Scientist: The target is an ATP-grasp domain-containing protein from Vagococcus: MSKLYIQGQTIGIVGGGHLARMLTLTAHKLGLKVAILDPHEHCQASAVADWHIQGEYHNEVYLMQLNQMSDFIIFEYTSYVESQTLPLLKNLPQGLAVLELAHHRLDERRFLNESAVNIPPFEIVHNLVEVYEALESIGFPCVLKTVRRTHTQDDYFEIKELSDVKNAQHLFKEGPCLLESEIPYSKEIRVSVVSNGEDAPVFFPIVEKKLLTGRLEGYYSNANLLREEQDEVYRIAEILSDSLAVQGILTIKMKINEFGIIYVTGFEPTTLDDGIYSEVACSMSQFEAHIRGLCGWPLPLVTVLGEWLTVPIRQAQYSLAVTQLPFQADWRFLFYGQKRAEFDENSLLGHVLIPAEDRNEAIAKMISSHIWND

The starting design is a 64-residue minibinder: DRYAEYDRRMDELFREYWKDYRRFARRRKNARDDEEDDEIVEEYVEYHLAFQRERRELERKYLR

Predicted complex (target, then binder):
């Protein structure tokens, strides 16, 4: 029987970004308090959290402070997980094993390889000599990845041709790496499944990740899939949720090739940006479902209203995005903070949700707004 | 071929771990109260730490 957490209790969140902000606001609606751990004084969740421990995500002292003041702890991102301190935390409804698995790329692949799902071909390589050998089976293009995820771009290296290999030596500093084939794909999708540890899991609509214009990425809230593709996606989600004994949300990342073959590329036991649409389009948002599941509360079936395109608003777009407020009655804006001179131009400040029953029309309106310039 | 032996041994260890993890998960689902659940969790954490030690020994033996 899963533990029941109730009104008045405190959730500790490792991380204070925009997803932690969304979880905090939802927790408050459910009568719960929130403490966050984040090194940044003005992180996006700091303005709404009940307490803010200002400290590094991996620091044992700060983690123990958070543990002392919280009834359970969750992680905003699995990159904040530290394997040595994780067993010291008192209550982890997301799951010790699941958090470690999602943090560690090789463990994730080992787990998936034993599951009834397809994954991209991969090999474990221990040095550049083994990379050269593995390329005979893996081929080009491929990606060399470190075993543990980091916040930097130093944890992977694209290999498009043989001459690239010599430049990847630095990835082996911490030990073996993962060499993974790049699957040519027609669609990249996400599916979220939520459980309270007792009842049958609840599924969210399949989301399609899409490169919209240039380098701009967005999410369509209802992927354009064949029925047999949809059935397979939900079969995979149910299998993985059951195998991991999921509590809270599990978001599964997949690619579909031109022949309709689905490959699992990873999963996260937390909310992601692909779930932002659920705030406006679902009877229960992914943020509410996550917290209810973690607290052991019952989860209703999700009903969906409309189809939406989710587009990020970064520092560079903020001023233009604000000009659209009086004119775009059907658009839904989510702002996580204000523009600040010290922020990088790519710093995330918000999202906009654009009605997308007609995807071509949604893109046309997005372009004509001039918010996202080349 | 020591890396191949390492990988084979790690796969076996990992497979056993997840089999036992699911057994712990079933025991937790059937726990009658929070006290019994806490005892199962303590047992699982000890098991997990033992798995991590065994993993580290395997890495030391075959990767060095």
């Amino acid at each position: 029987m899963s533990k029941l957490y109730i009104q008045g209790q405190t959730i500790g969140i490792v991380g204070g970004g925009h997803l932690a902000r969304m979880l905090t606001l939802t927790a408050h609606k459910l009568g719960l308090k929130v403490a966050i751990l984040d090194p940044h004084e003005h992180c996006q969740a700091s303005a709404v959290a009940d307490w803010h421990i200002q400290g590094e995500y991996h620091n044992e002292v700060y983690l123990m402070q958070l543990n002392q003041m919280s009834d359970f702890i969750i992680f905003e991102y699995t990159s904040y997980v530290e394997s040595q301190t994780l067993p010291l935390l008192k209550n982890l409804p997301q799951g010790l094993a699941v958090l470690e698995l999602a943090h560690h790329r090789l463990d994730e692949r080992r787990f998936l390889n034993e599951s009834a799902v397809n994954i991209p071909p991969f090999e474990i390589v221990h040095n550049l000599v083994e990379v050269y050998e593995a390329l005979e089976s893996i081929g080009f293009p491929c990606v060399l990845k470190t075993v543990r995820r980091t916040h930097t771009q130093d944890d992977y290296f694209e290999i498009k041709e043989l001459s690239d290999v010599k430049n990847a030596q630095h990835l082996f500093k911490e030990g073996p790496c993962l060499l993974e084939s790049e699957i040519p794909y027609s669609k990249e999708i996400r599916v979220s499944v939520v459980s309270n540890g007792e009842d049958a899991p609840v599924f969210f609509p399949i989301v399609e990740k899409k490169l919209l214009t240039g380098r701009l990425e967005g999410y369509y809230s209802n992927a354009n899939l064949l029925r047999e593709e949809q059935d397979e996606v939900y079969r995979i989600a149910e299998i993985l949720s059951d195998s991991l004994a999921v509590q809270g949300i599990l978001t599964i990342k997949m690619k579909i090739n031109e022949f309709g073959i689905i490959y699992v590329t990873g999963f996260e036991p937390t909310t992601l940006d692909d779930g932002i649409y659920s705030e406006v389009a679902c009877s229960m948002s992914q943020f509410e479902a996550h917290i209810r599941g973690l607290c052991g509360w019952p989860l209703p079936l999700v009903t969906v209203l409309g189809e939406w395109l989710t587009v990020p608003i970064r520092q560079a777009q903020y001023s233009l995005a604000v000009t659209q407020l009086p004119f775009q009655a059907d658009w839904r804006f989510l702002f996580y903070g204000q523009k600040r001179a010290e922020f990088d131009e790519n710093s995330l400040l918000g999202h906009v949700l654009i009605p997308a029953e007609d995807r071509n029309e949604a893109i046309a309106k997005m372009i004509s707004s001039h918010i996202w310039n080349d | 071929d020591r890396y191949a032996e390492y990988d084979r041994r790690m796969d076996e260890l990992f497979r056993e771990y997840w089999k036992d993890y699911r057994r712990f998960a079933r025991r937790r689902k059937n726990a009658r109260d929070d006290e019994e659940d806490d005892e199962i969790v303590e047992e699982y954490v000890e098991y997990h730490l033992a798995f991590q030690r065994e993993r580290r020994e395997l890495e030391r033996k075959y990767l060095r």

How does it sit?

Colleague: All structures and binding outcomes here come from computation, not measurement. The binder uses two helices. On helix 1, F14 and W18 cover the area around target F111, while D7 and D11 pair with target R110. Helix 2 passes target K3, P87, L96 and P176.

Scientist: What does the first mutation, Q52→L, do?

Colleague: Q52, on helix 2, only grazes target E100. The variant ranks lower, so the start remains the current lead. Leucine rests against target S83; this polar neighborhood may suit an amide better.

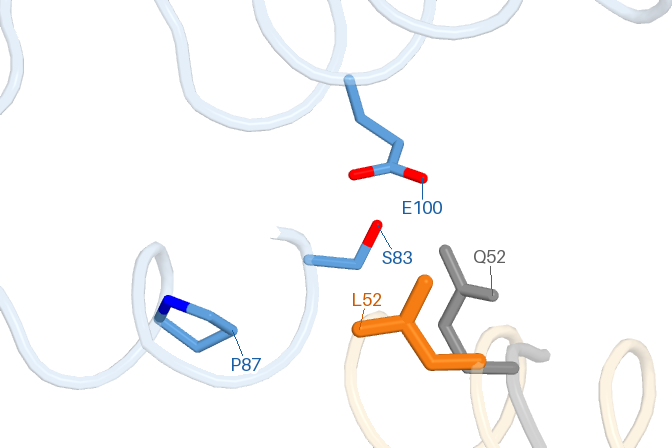
Q52→L, with the old side chain gray, the new one orange, and target S83, P87 and E100 blue. These views use one predicted model apiece and draw its polar contacts as dashes; the text goes by what most predictions agree on, which may be fewer bonds.

Scientist: And M10→D, on helix 1?

Colleague: M10 brushes target R110. Predicted binding is improved, making this the current lead. Aspartate forms a salt bridge with R110, which probably outweighs repulsion from nearby target D107. Binder Y6 and D7 also gain contact with target H126.

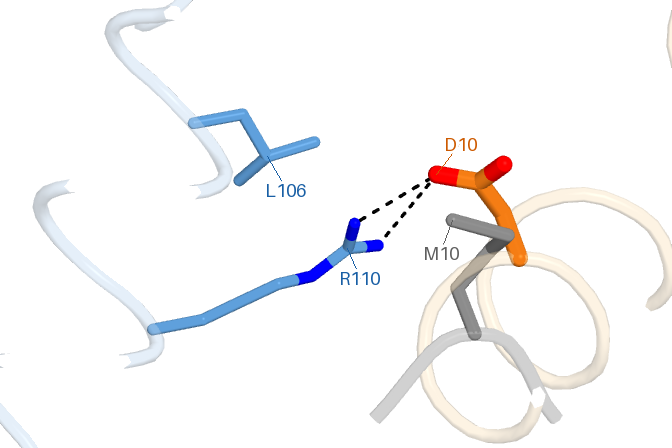
M10→D beside target L106 and R110.

Scientist: What about Y6→H?

Colleague: Y6 lies against target H126. Predicted binding is essentially unchanged, and tyrosine stays. The smaller histidine hardly reaches H126, suggesting that this packing alone is dispensable.

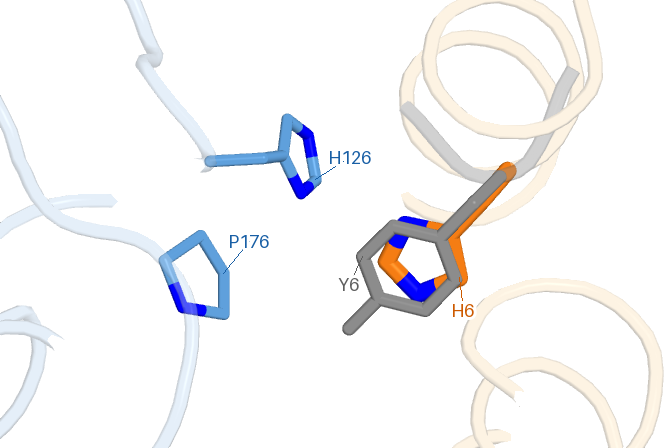
Y6→H with target H126 and P176.

Scientist: How do F14→Y and Y44→M fare together?

Colleague: F14 contacts target L101, D107, R110 and F111. Y44, on helix 2, meets target L96 and hydrogen-bonds to the A97 backbone. The pair ranks about level with the current lead and is not kept. Y14 hydrogen-bonds to the F111 backbone, while M44 has no lasting contact, so a gain may offset a loss.

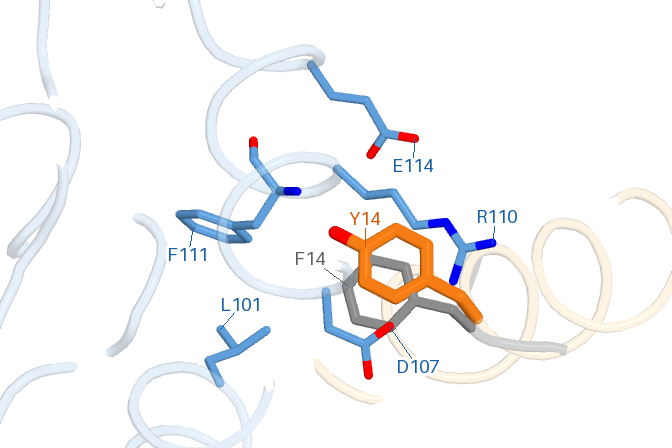
F14→Y among target L101, D107, R110, F111 and E114.

Scientist: And V45→T?

Colleague: V45, on helix 2, skims target P87. The ranking hardly moves, so valine stays. Threonine, similar in size, only grazes target P87 and L96, perhaps too lightly for its hydroxyl to matter.

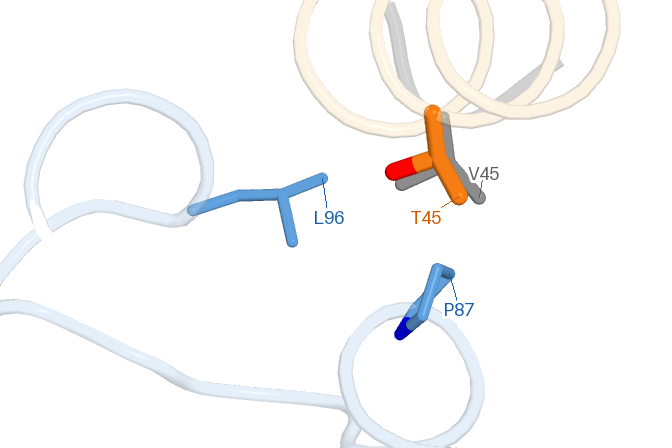
V45→T near target P87 and L96.

Scientist: The next step pairs A25→R with L63→K. What happens?

Colleague: A25, on helix 1, lightly touches target A245, and L63, ending helix 2, rests on target P176. This scores far below the current lead. Arginine meets A245 and hydrogen-bonds to the target backbone at D242 and S243, while lysine leaves P176. Losing that nonpolar contact may be costly, but neither mutation is tried alone.

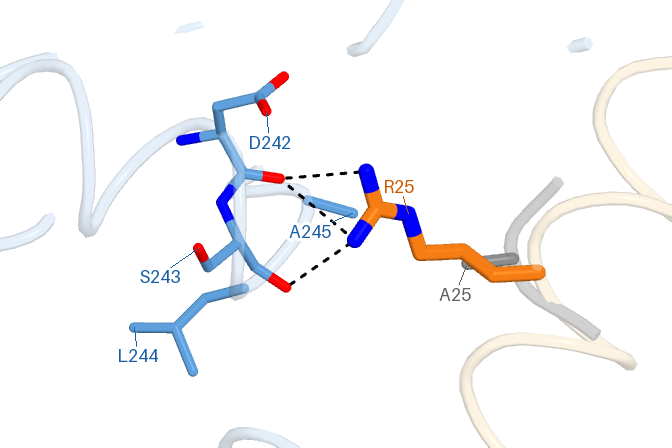
A25→R with target D242, S243, L244 and A245.

Scientist: What does D7→E do?

Colleague: D7 sits against target I124 and H126, hydrogen-bonding to the latter. Predicted binding is weaker. Glutamate keeps I124 but loses H126, as does binder Y6. The charge is the same, so the extra length probably spoils the fit.

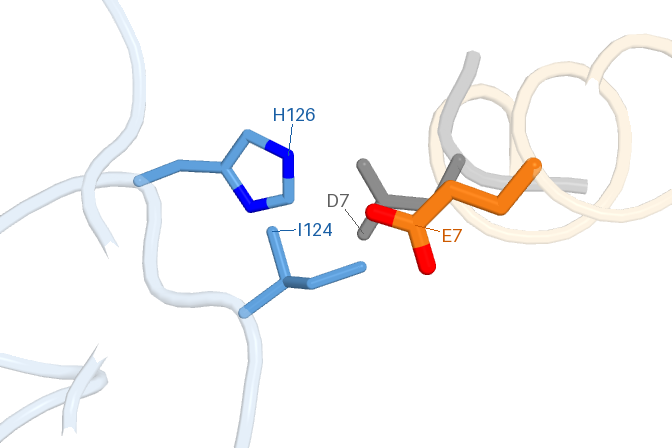
D7→E beside target I124 and H126.

Scientist: And D38→L?

Colleague: D38, early in helix 2, forms a salt bridge with target K3. The variant is less likely to bind, by the model. Leucine finds no stable partner and other contacts hold, pointing to the lost charge pair.

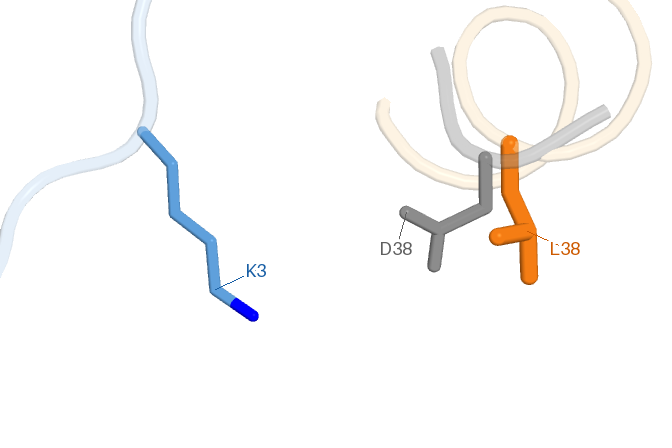
D38→L with target K3.

Scientist: How about Y3→H with Y6→N?

Colleague: Both tyrosines, early in helix 1, lean on target H126. Predicted binding is sharply reduced. H3 still contacts H126, but N6 does not, and binder D7 loses its packing there. Since Y6→H is tolerated, the cost could come from asparagine, from losing Y3, or from both.

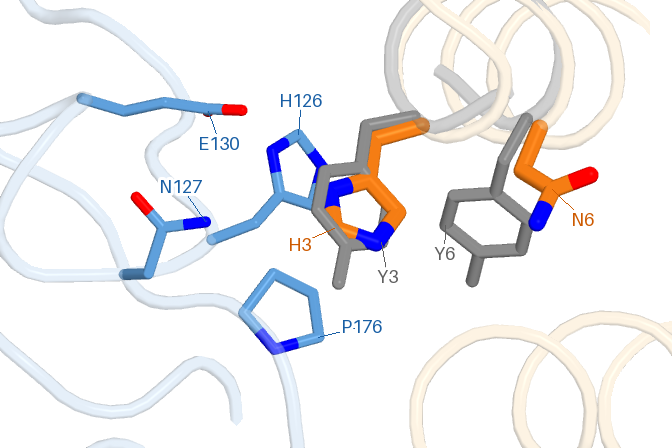
Y3→H and Y6→N near target H126, N127, E130 and P176.

Scientist: And E59→V with L63→I?

Colleague: Late in helix 2, E59 pairs with target R148 and L63 meets target P176. The design ranks far lower. Valine cannot form the salt bridge, and isoleucine leaves P176, merely brushing target H126. Either loss could matter, as could placing two beta-branched residues in a helix.

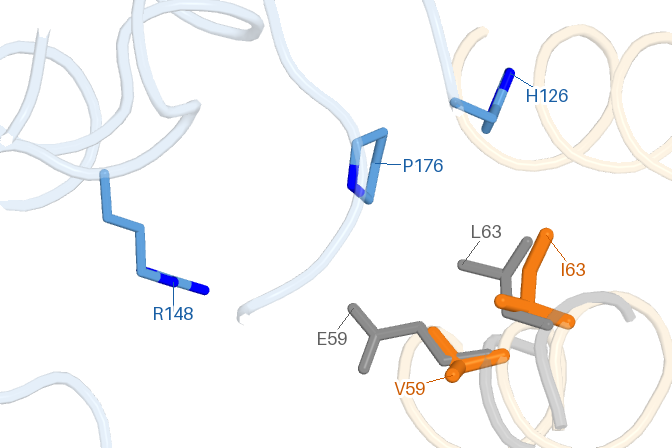
E59→V and L63→I with target H126, R148 and P176.

Scientist: What happens with H48→G?

Colleague: H48, midway along helix 2, nestles against target P87, L96 and E100. Predicted binding is much weaker. Glycine retains only a trace of contact with P87, probably leaving a gap and loosening the helix.

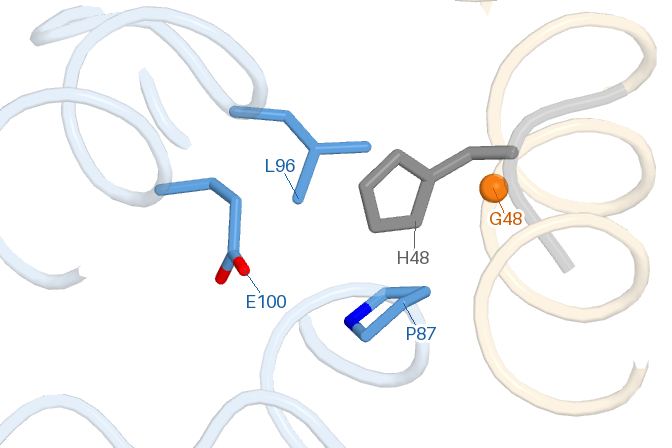
H48→G with target P87, L96 and E100.

Scientist: And Y44→K with E59→G?

Colleague: Y44 engages target L96 and A97, and E59 pairs with target R148. The result scores far below the current lead. Neither replacement holds a target contact, and binder D38 loses target K3. Y44 is replaced without a net cost in an earlier step, whereas both steps removing E59 fall sharply. That makes E59 a suspect, though lysine beside nonpolar L96 may also hurt.

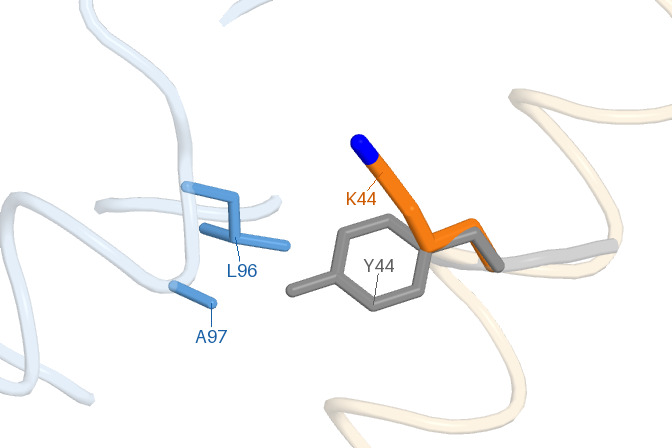
Y44→K near target L96 and A97.

Scientist: What about R22→L?

Colleague: In the current lead, R22 on helix 1 just reaches target S243. Predicted binding is about the same, and arginine stays. Leucine touches S243 just as lightly, so apparently little is at stake.

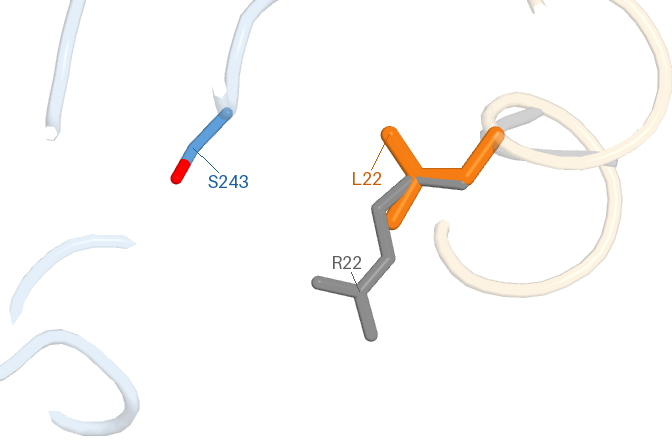
R22→L beside target S243.

Scientist: How does H48→F fare?

Colleague: Again, histidine contacts target P87, L96 and E100. The variant ranks higher and becomes the current lead. Phenylalanine keeps those partners, and binder R55 settles against target H104, although binder Y44 and Q52 lose hydrogen bonds to the target backbone. A larger, less polar ring probably fills this spot better, consistent with the glycine result.

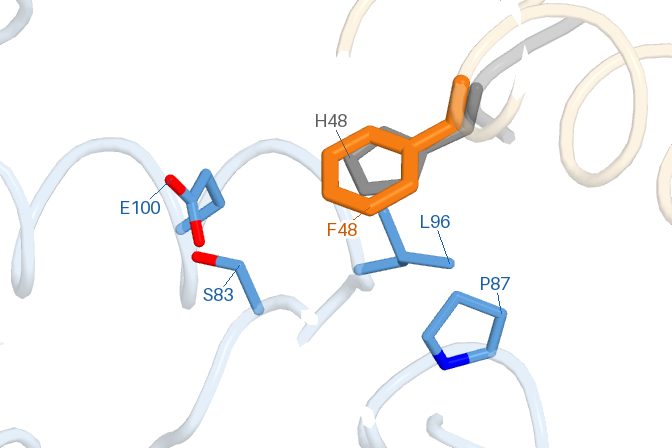
H48→F among target S83, P87, L96 and E100.

Scientist: And D37→F with L49→I?

Colleague: On helix 2, D37 has no persistent target contact, while L49 lies on target P87. Predicted binding is stronger, and both are kept. F37 covers target M1 and K3, I49 retains P87, and binder A31 and D34 also meet M1. New packing at the target's N-terminus is a plausible cause, but the two mutations are not separated.

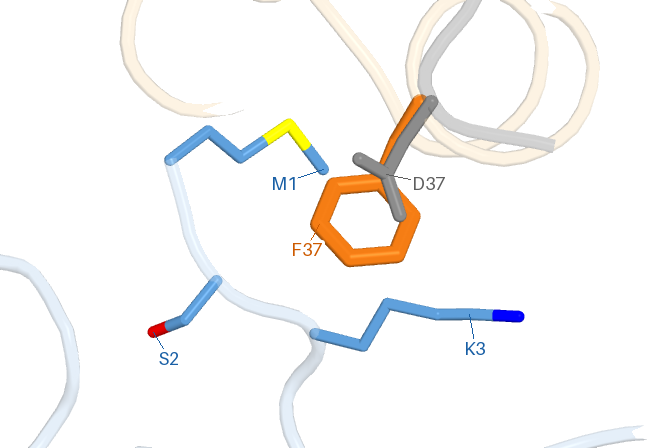
D37→F with target M1, S2 and K3.

Scientist: Which design is best overall?

Colleague: The one carrying M10→D, D37→F, H48→F and L49→I. It ranks far above the start, with a confidently predicted interface: DRYAEYDRRDDELFREYWKDYRRFARRRKNARDDEEFDEIVEEYVEYFIAFQRERRELERKYLR

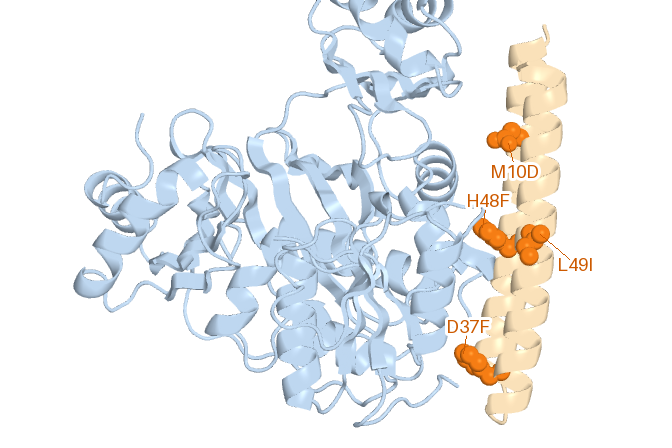
The final complex, with the target pale blue, the binder pale orange and the mutated side chains as orange spheres.

Scientist: So what does this target want from a binder?

Colleague: The predictions favor an aromatic center: binder F14 and W18 around target L101, and F48 against target P87 and L96. They also favor F37 by target M1 together with I49 on P87. Around these, acidic binder residues meet the target's positive charges: D10 and D11 at R110, D38 at K3, and E59 at R148. Near target H126, the short D7 is preferred to glutamate.

They disfavor glycine at binder position 48 and leucine at 38 or 52. On the less certain evidence of paired mutations, they also argue against giving up E59, the L63 contact with target P176, or both tyrosines beside target H126.